Target, the sulfur carrier protein ThiS from Hydrogenovibrio: MGKQLIEVVLNGDAMACKEGESLAAFLERLGYPADDFATAINETFVPRSDYDNRQLQPGDTIEVVVPMQGG

Starting design, an 85-residue minibinder: GPDAGYPPETREMLRHMRAVARFAASVRVEAAIFVREIEGASPERADALERKARDFRRAWRMLAGPEPNPDIDRQFELIRELKAQ

This is the structural model for those sequences.
Amino acid sequence: MGKQLIEVVLNGDAMACKEGESLAAFLERLGYPADDFATAINETFVPRSDYDNRQLQPGDTIEVVVPMQGG
Amino acid sequence: GPDAGYPPETREMLRHMRAVARFAASVRVEAAIFVREIEGASPERADALERKARDFRRAWRMLAGPEPNPDIDRQFELIRELKAQ
Repeated sequence: MGKQLIEVVLNGDAMACKEGESLAAFLERLGYPADDFATAINETFVPRSDYDNRQLQPGDTIEVVVPMQGG
Repeated sequence: GPDAGYPPETREMLRHMRAVARFAASVRVEAAIFVREIEGASPERADALERKARDFRRAWRMLAGPEPNPDIDRQFELIRELKAQ
């Protein structure tokens, strides 16, 4: 019914997501490409096949790495 | 802090390098755990396991470049054997 917003950290920036939102849904709505990134939550690698099942929790720290990064 | 003596662009580079190193270490640990999961799996899971192994391989290539990861190689070896059952 009425879902609350929670706060997570993405690449050092605080942002809101819906309570119970999966990592998959979160990354999709932020515009991340379908295949060309890797993700960790709280310093632990999350394989892409787990994205639909990983529900975001308040305070999750999410790191996304894309290929061909500068430097 | 450990970066306090460096210019801002150098500090950002060092932070990124440490993040990549932590990420690669995590992939290494998780890949070894996944080998054990595959060893206990039934053949009907082979396609799902292969998708997850490809996730490990893609991440490792992004983080470690050409360096081989023996646990990821072992994942694919075991999945091939599982499909042959």

The site centres on the target's strand residues Ala38, Thr39, Ala40 and Val65 and the loop bearing Phe45 and Pro47. Around them lie charged residues, including Arg48, Asp50 and Glu63. The binder meets this surface with its first two helices. Every structure and binding change described here is a computer's prediction, not an observation.

## Trial 1: Asp55

Mutating aspartate 55 to glutamate makes predicted binding weaker. On the binder's second helix, Asp55 hydrogen-bonds to the target's Ser49 and to the backbone of Arg48 and Ser49. The variant has no reliable pose. Glutamate keeps the charge but is one carbon longer, so these bonds probably depend on exact reach.

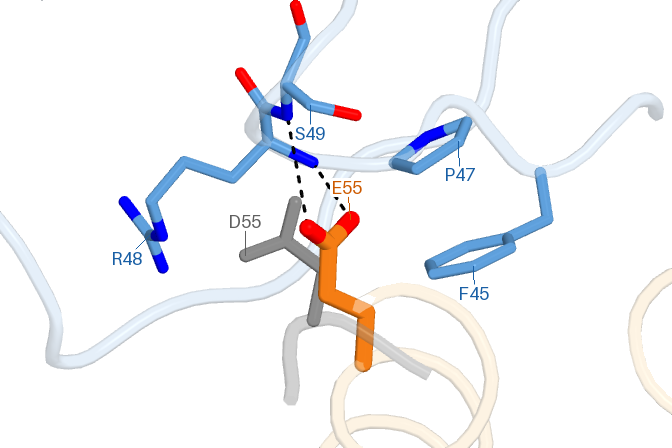
Aspartate 55 (gray) to glutamate (orange), with the target's Pro47, Arg48 and Ser49 (blue). The close-ups each come from a single predicted structure, whose polar contacts are dashed; the text goes by what most predictions agree on, which may be fewer bonds.

## Trial 2: Lys52

Changing lysine 52 to arginine leaves predicted binding essentially unchanged. From the second helix, either side chain lies against the target's Pro47 and forms a salt bridge with its Asp50. Both are long and positive, which seems sufficient. Lysine stays.

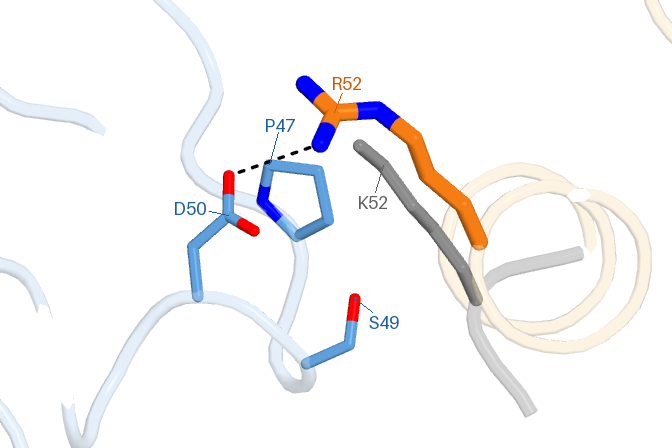
Lysine 52 to arginine, near the target's Pro47 and Asp50.

## Trial 3: Ala19 and Phe56

Alanine 19 to valine, together with phenylalanine 56 to arginine, gives a far poorer predicted binder. Ala19, on the first helix, only grazes the target's Glu63, while Phe56, on the second, covers its Phe45 and Pro47. No dependable pose emerges. A charge on that nonpolar patch could be costly, but valine's extra bulk may also contribute.

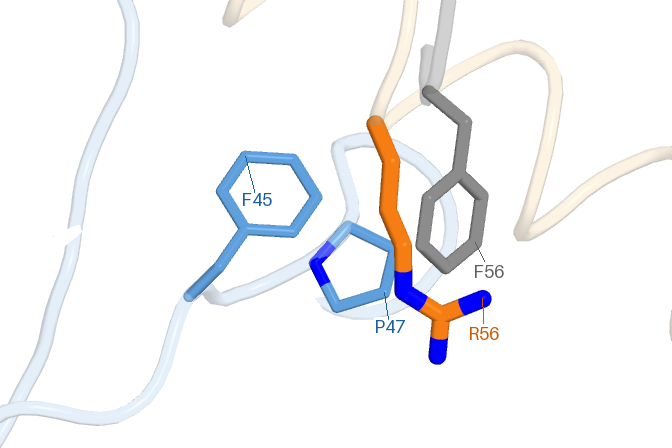
Phenylalanine 56 to arginine, beside the target's Phe45 and Pro47.

## Trial 4: Met62

With methionine 62 mutated to valine, predicted binding is about the same. This second-helix residue keeps the target's Phe37 and Pro67 as partners and trades Ala38 for Val65. Elsewhere, the binder's Lys52 loses its salt bridge and its Phe56 leaves Pro47, at no evident net cost. The spot appears to accept different nonpolar shapes. Methionine is retained.

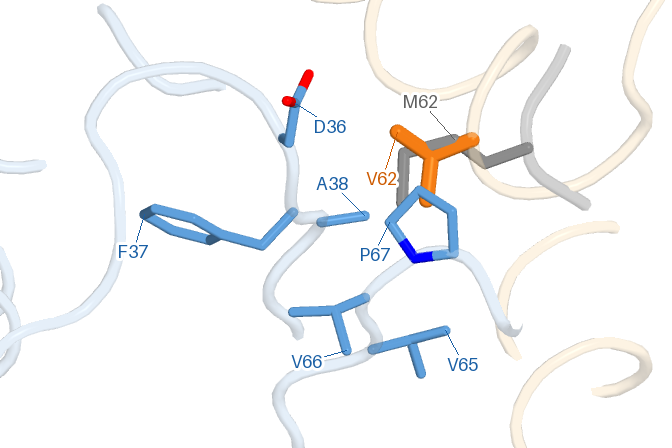
Methionine 62 to valine, among the target's Phe37, Ala38, Val65 and Pro67.

## Trial 5: Lys52

Lysine 52 to glutamate reduces predicted binding. The variant cannot be placed with confidence, but the mutation would replace a salt bridge to the target's Asp50 with two neighbouring negative charges. Since arginine is tolerated, the sign of the charge likely matters.

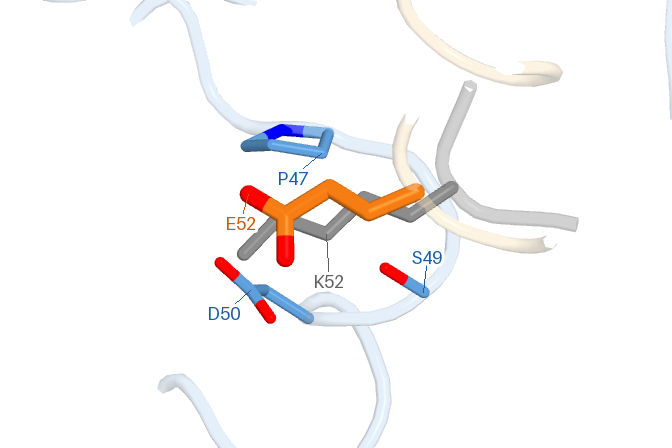
Lysine 52 to glutamate, near the target's Pro47 and Asp50.

## Trial 6: Gln75

Glutamine 75 to methionine improves predicted binding, and this variant becomes the running best. Neither side chain, out on the third helix, makes lasting contact with the target, so the contacts do not explain the gain. An effect on the binder's own fold is one possibility.

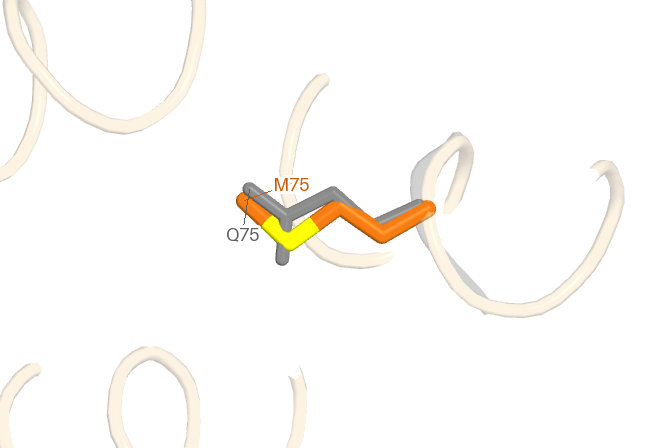
Glutamine 75 to methionine, with no target residue close enough to draw.

## Trial 7: Phe23 and Glu30

Phenylalanine 23 to leucine plus glutamate 30 to aspartate yields a better predicted binder, and both first-helix mutations are carried forward. Leucine nestles against the same target residues as the ring did: Ala38, Thr39, Ala40, Phe45 and Val65. Glu30 rested on the target's Thr44, which the shorter aspartate only brushes. The binder's Ser26 gains contact with the target's Phe45, and its Arg58 loses touch with Asp35. This trial alone cannot say which mutation helps.

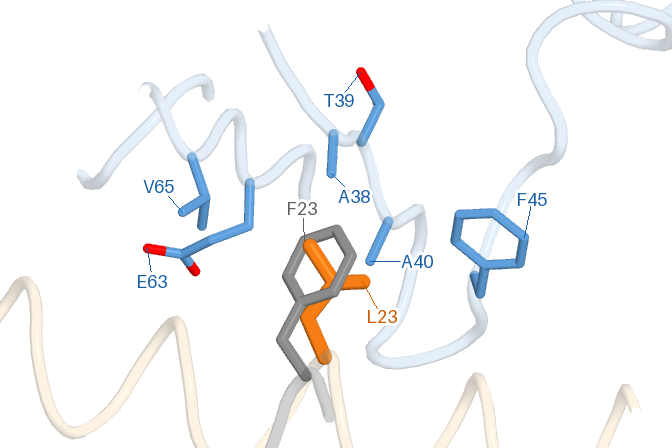
Phenylalanine 23 to leucine, facing the target's Ala38, Ala40, Phe45 and Val65.

## Trial 8: Ala19 and Val27

When alanine 19 goes to valine and valine 27 to proline, predicted binding is much weaker. In the running best, Ala19 skims the target's Glu63 and Val65, and Val27 leans on its Phe45. The variant finds no convincing pose. Proline lacks a backbone amide hydrogen and may disrupt the first helix, although Val19, shared with trial 3, is also suspect.

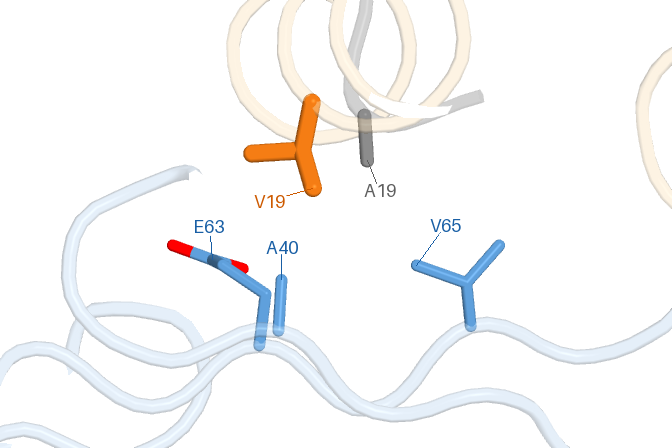
Alanine 19 to valine, near the target's Ala40, Glu63 and Val65.

## Trial 9: Arg22 and Asp55

Arginine 22 to lysine with aspartate 55 to arginine sharply reduces predicted binding. Arg22, on the first helix, touches the target's Glu43 and forms a salt bridge with its Glu63, a bond lysine could in principle keep. Arginine at 55 cannot accept aspartate's hydrogen bonds and would bring positive charge close to the target's Arg48. That looks the likelier cause, but the pose is uncertain and the mutations are not separated.

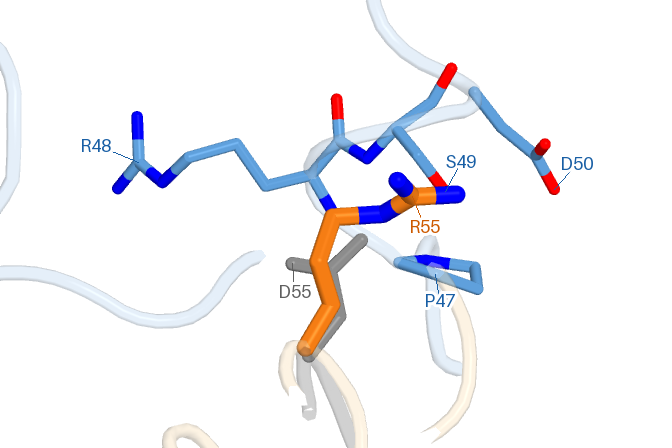
Aspartate 55 to arginine, laid onto the earlier design's pose beside the target's Arg48 and Ser49.

## Trial 10: Asp30 and Leu63

Predicted binding holds steady with aspartate 30 to histidine and leucine 63 to isoleucine. Histidine restores contact with the target's Thr44, while isoleucine on the second helix, like leucine, only just reaches its Val65. The binder's Leu23 loses contact with the target's Thr39. These shifts may be minor or may cancel, and neither mutation is kept.

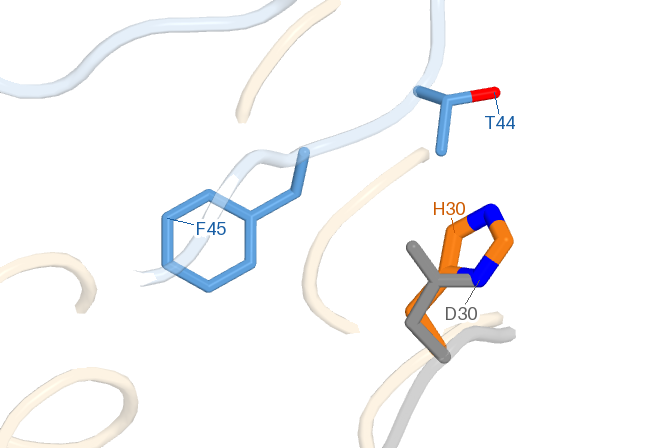
Aspartate 30 to histidine, beside the target's Thr44 and Phe45.

## Trial 11: Ser26 and Val27

Serine 26 to arginine and valine 27 to threonine make a much poorer predicted binder. Ser26, on the first helix, hydrogen-bonds to the target's backbone at Glu43 and Phe45, in quarters probably too tight for arginine. Threonine matches valine's shape but would set a hydroxyl by the target's Phe45 ring. With no trustworthy pose, either could be responsible.

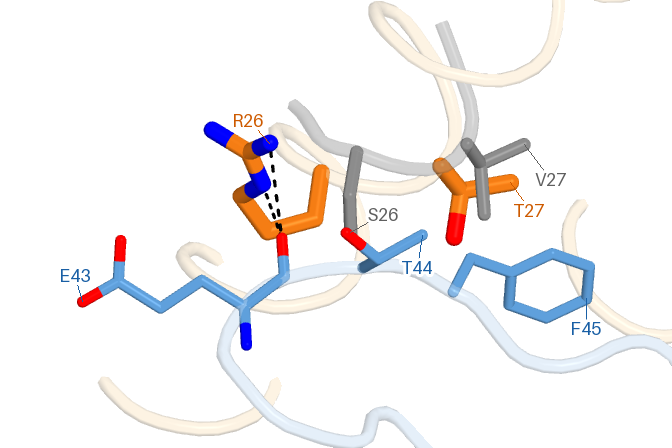
Serine 26 to arginine and valine 27 to threonine, along the target's Glu43, Thr44 and Phe45.

## Trial 12: Arg15 and His16

Predicted binding weakens with arginine 15 to threonine and histidine 16 to isoleucine. Position 15 has no persistent target contact either way, but His16 touches the target's Met68 and isoleucine does not. Farther along the first helix, Leu23 loses contact with the target's Phe45, and Ser26 loses its hydrogen bond to that residue's backbone. Two adjacent beta-branched residues may unsettle the helix.

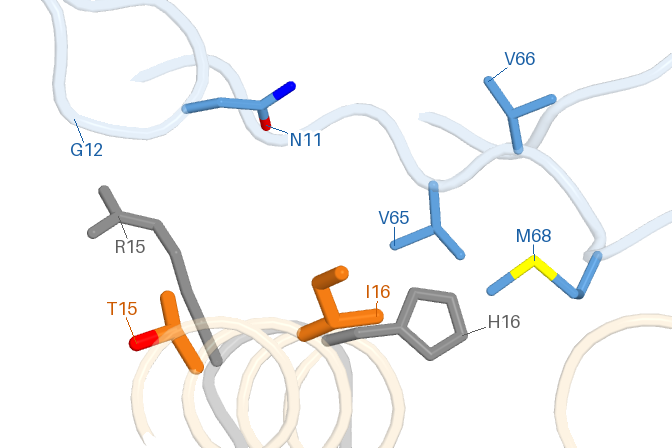
Arginine 15 to threonine and histidine 16 to isoleucine, near the target's Val65, Val66 and Met68.

## Trial 13: Leu23

Leucine 23 to tryptophan greatly reduces predicted binding. Leucine sits in the middle of the site, between the target's Ala40, Phe45 and Val65, and the variant has no credible pose. Phenylalanine also fits here, so tryptophan's double ring probably exceeds the available space.

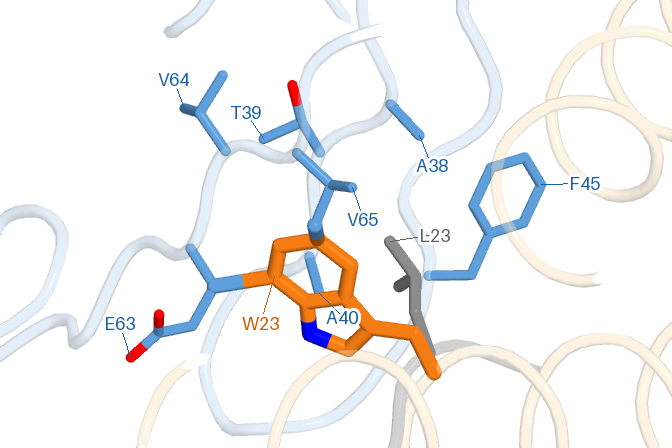
Leucine 23 to tryptophan, facing the target's Ala38, Ala40, Phe45 and Val65.

## Trial 14: Asp30

Aspartate 30 to glutamate makes predicted binding much stronger, giving a new running best. The longer side chain regains the target's Thr44, and the binder's Met62 picks up contact with Val65. Histidine also reached Thr44, alongside another mutation, without a gain, so that contact may not be the whole explanation. Glutamate's greater liking for helices could contribute.

This reversal also clarifies trial 7. The design now differs from the trial 6 variant only at position 23, so leucine is predicted to outperform phenylalanine there.

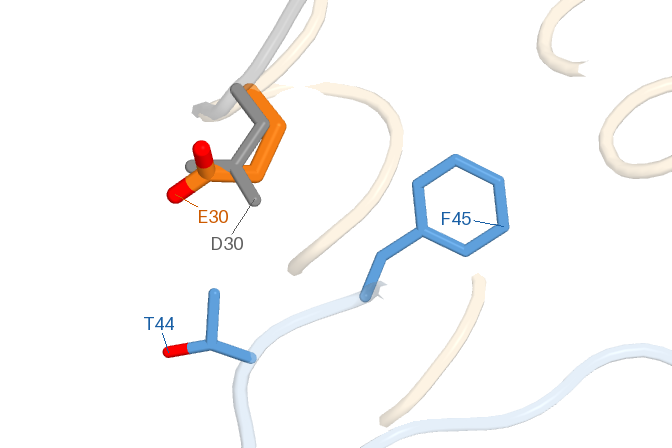
Aspartate 30 to glutamate, beside the target's Thr44 and Phe45.

## Trial 15: Phe56

Phenylalanine 56 to glycine gives a poorer predicted binder. Without the ring, the position loses the target's Pro47 and scarcely reaches its Phe45. The binder's Met62 also drops the target's Ala38 and Val65 and picks up Asp36. Lost nonpolar contact and a more flexible helix are both plausible causes.

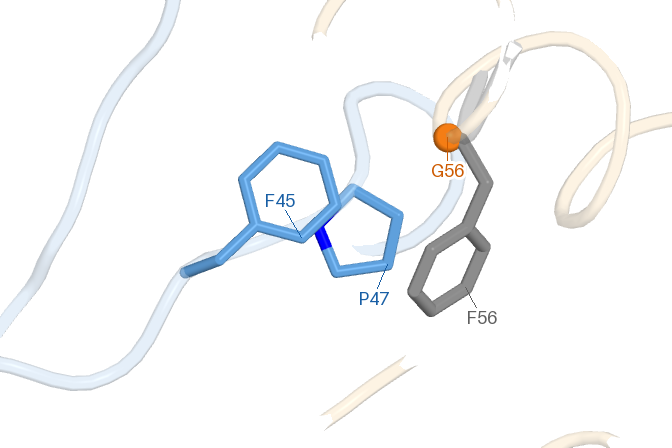
Phenylalanine 56 to glycine, beside the target's Phe45 and Pro47.

## Trial 16: Phe56

Phenylalanine 56 to tyrosine makes no appreciable difference to predicted binding. Both rings lie against the target's Phe45 and Pro47, suggesting that the ring does the work and the hydroxyl is merely tolerated. Phenylalanine stays.

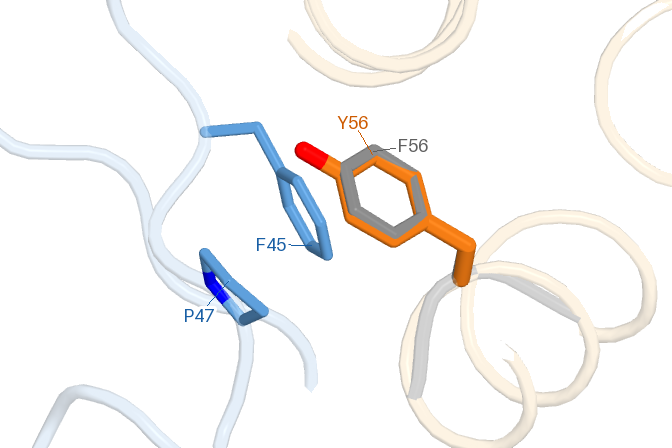
Phenylalanine 56 to tyrosine, beside the target's Phe45 and Pro47.

## What the target wants

The best design overall comes from trial 14: GPDAGYPPETREMLRHMRAVARLAASVRVEAAIFVREIEGASPERADALERKARDFRRAWRMLAGPEPNPDIDRMFELIRELKAQ

It differs from the start only by Leu23 and Met75, yet its predicted binding is far stronger, and its interface is modelled with confidence.

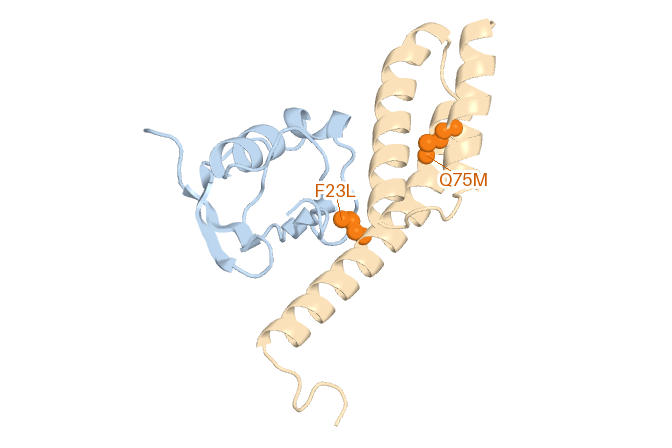
The final complex, with the target pale blue, the binder pale orange and the side chains that differ from the start as orange spheres.

The predictions favor a nonpolar centre around the target's Phe45 and Val65: leucine at binder position 23, phenylalanine or tyrosine at 56, and methionine or valine at 62, with Val27 and Ala59 alongside. At the rim, they favor aspartate at 55 for the target's Arg48 and Ser49, lysine or arginine at 52 for its Asp50, and glutamate at 30 by its Thr44. Methionine at 75 helps without a steady target contact. Ser26's backbone hydrogen bonds, Arg22's salt bridge and His16's contact look worth keeping, though these residues are only mutated in pairs.

The predictions disfavor tryptophan at 23, glycine at 56, glutamate at 52 or 55, and aspartate at 30. On the weaker evidence of paired mutations, they also argue against valine at 19, proline or threonine at 27, and arginine at 26, 55 or 56.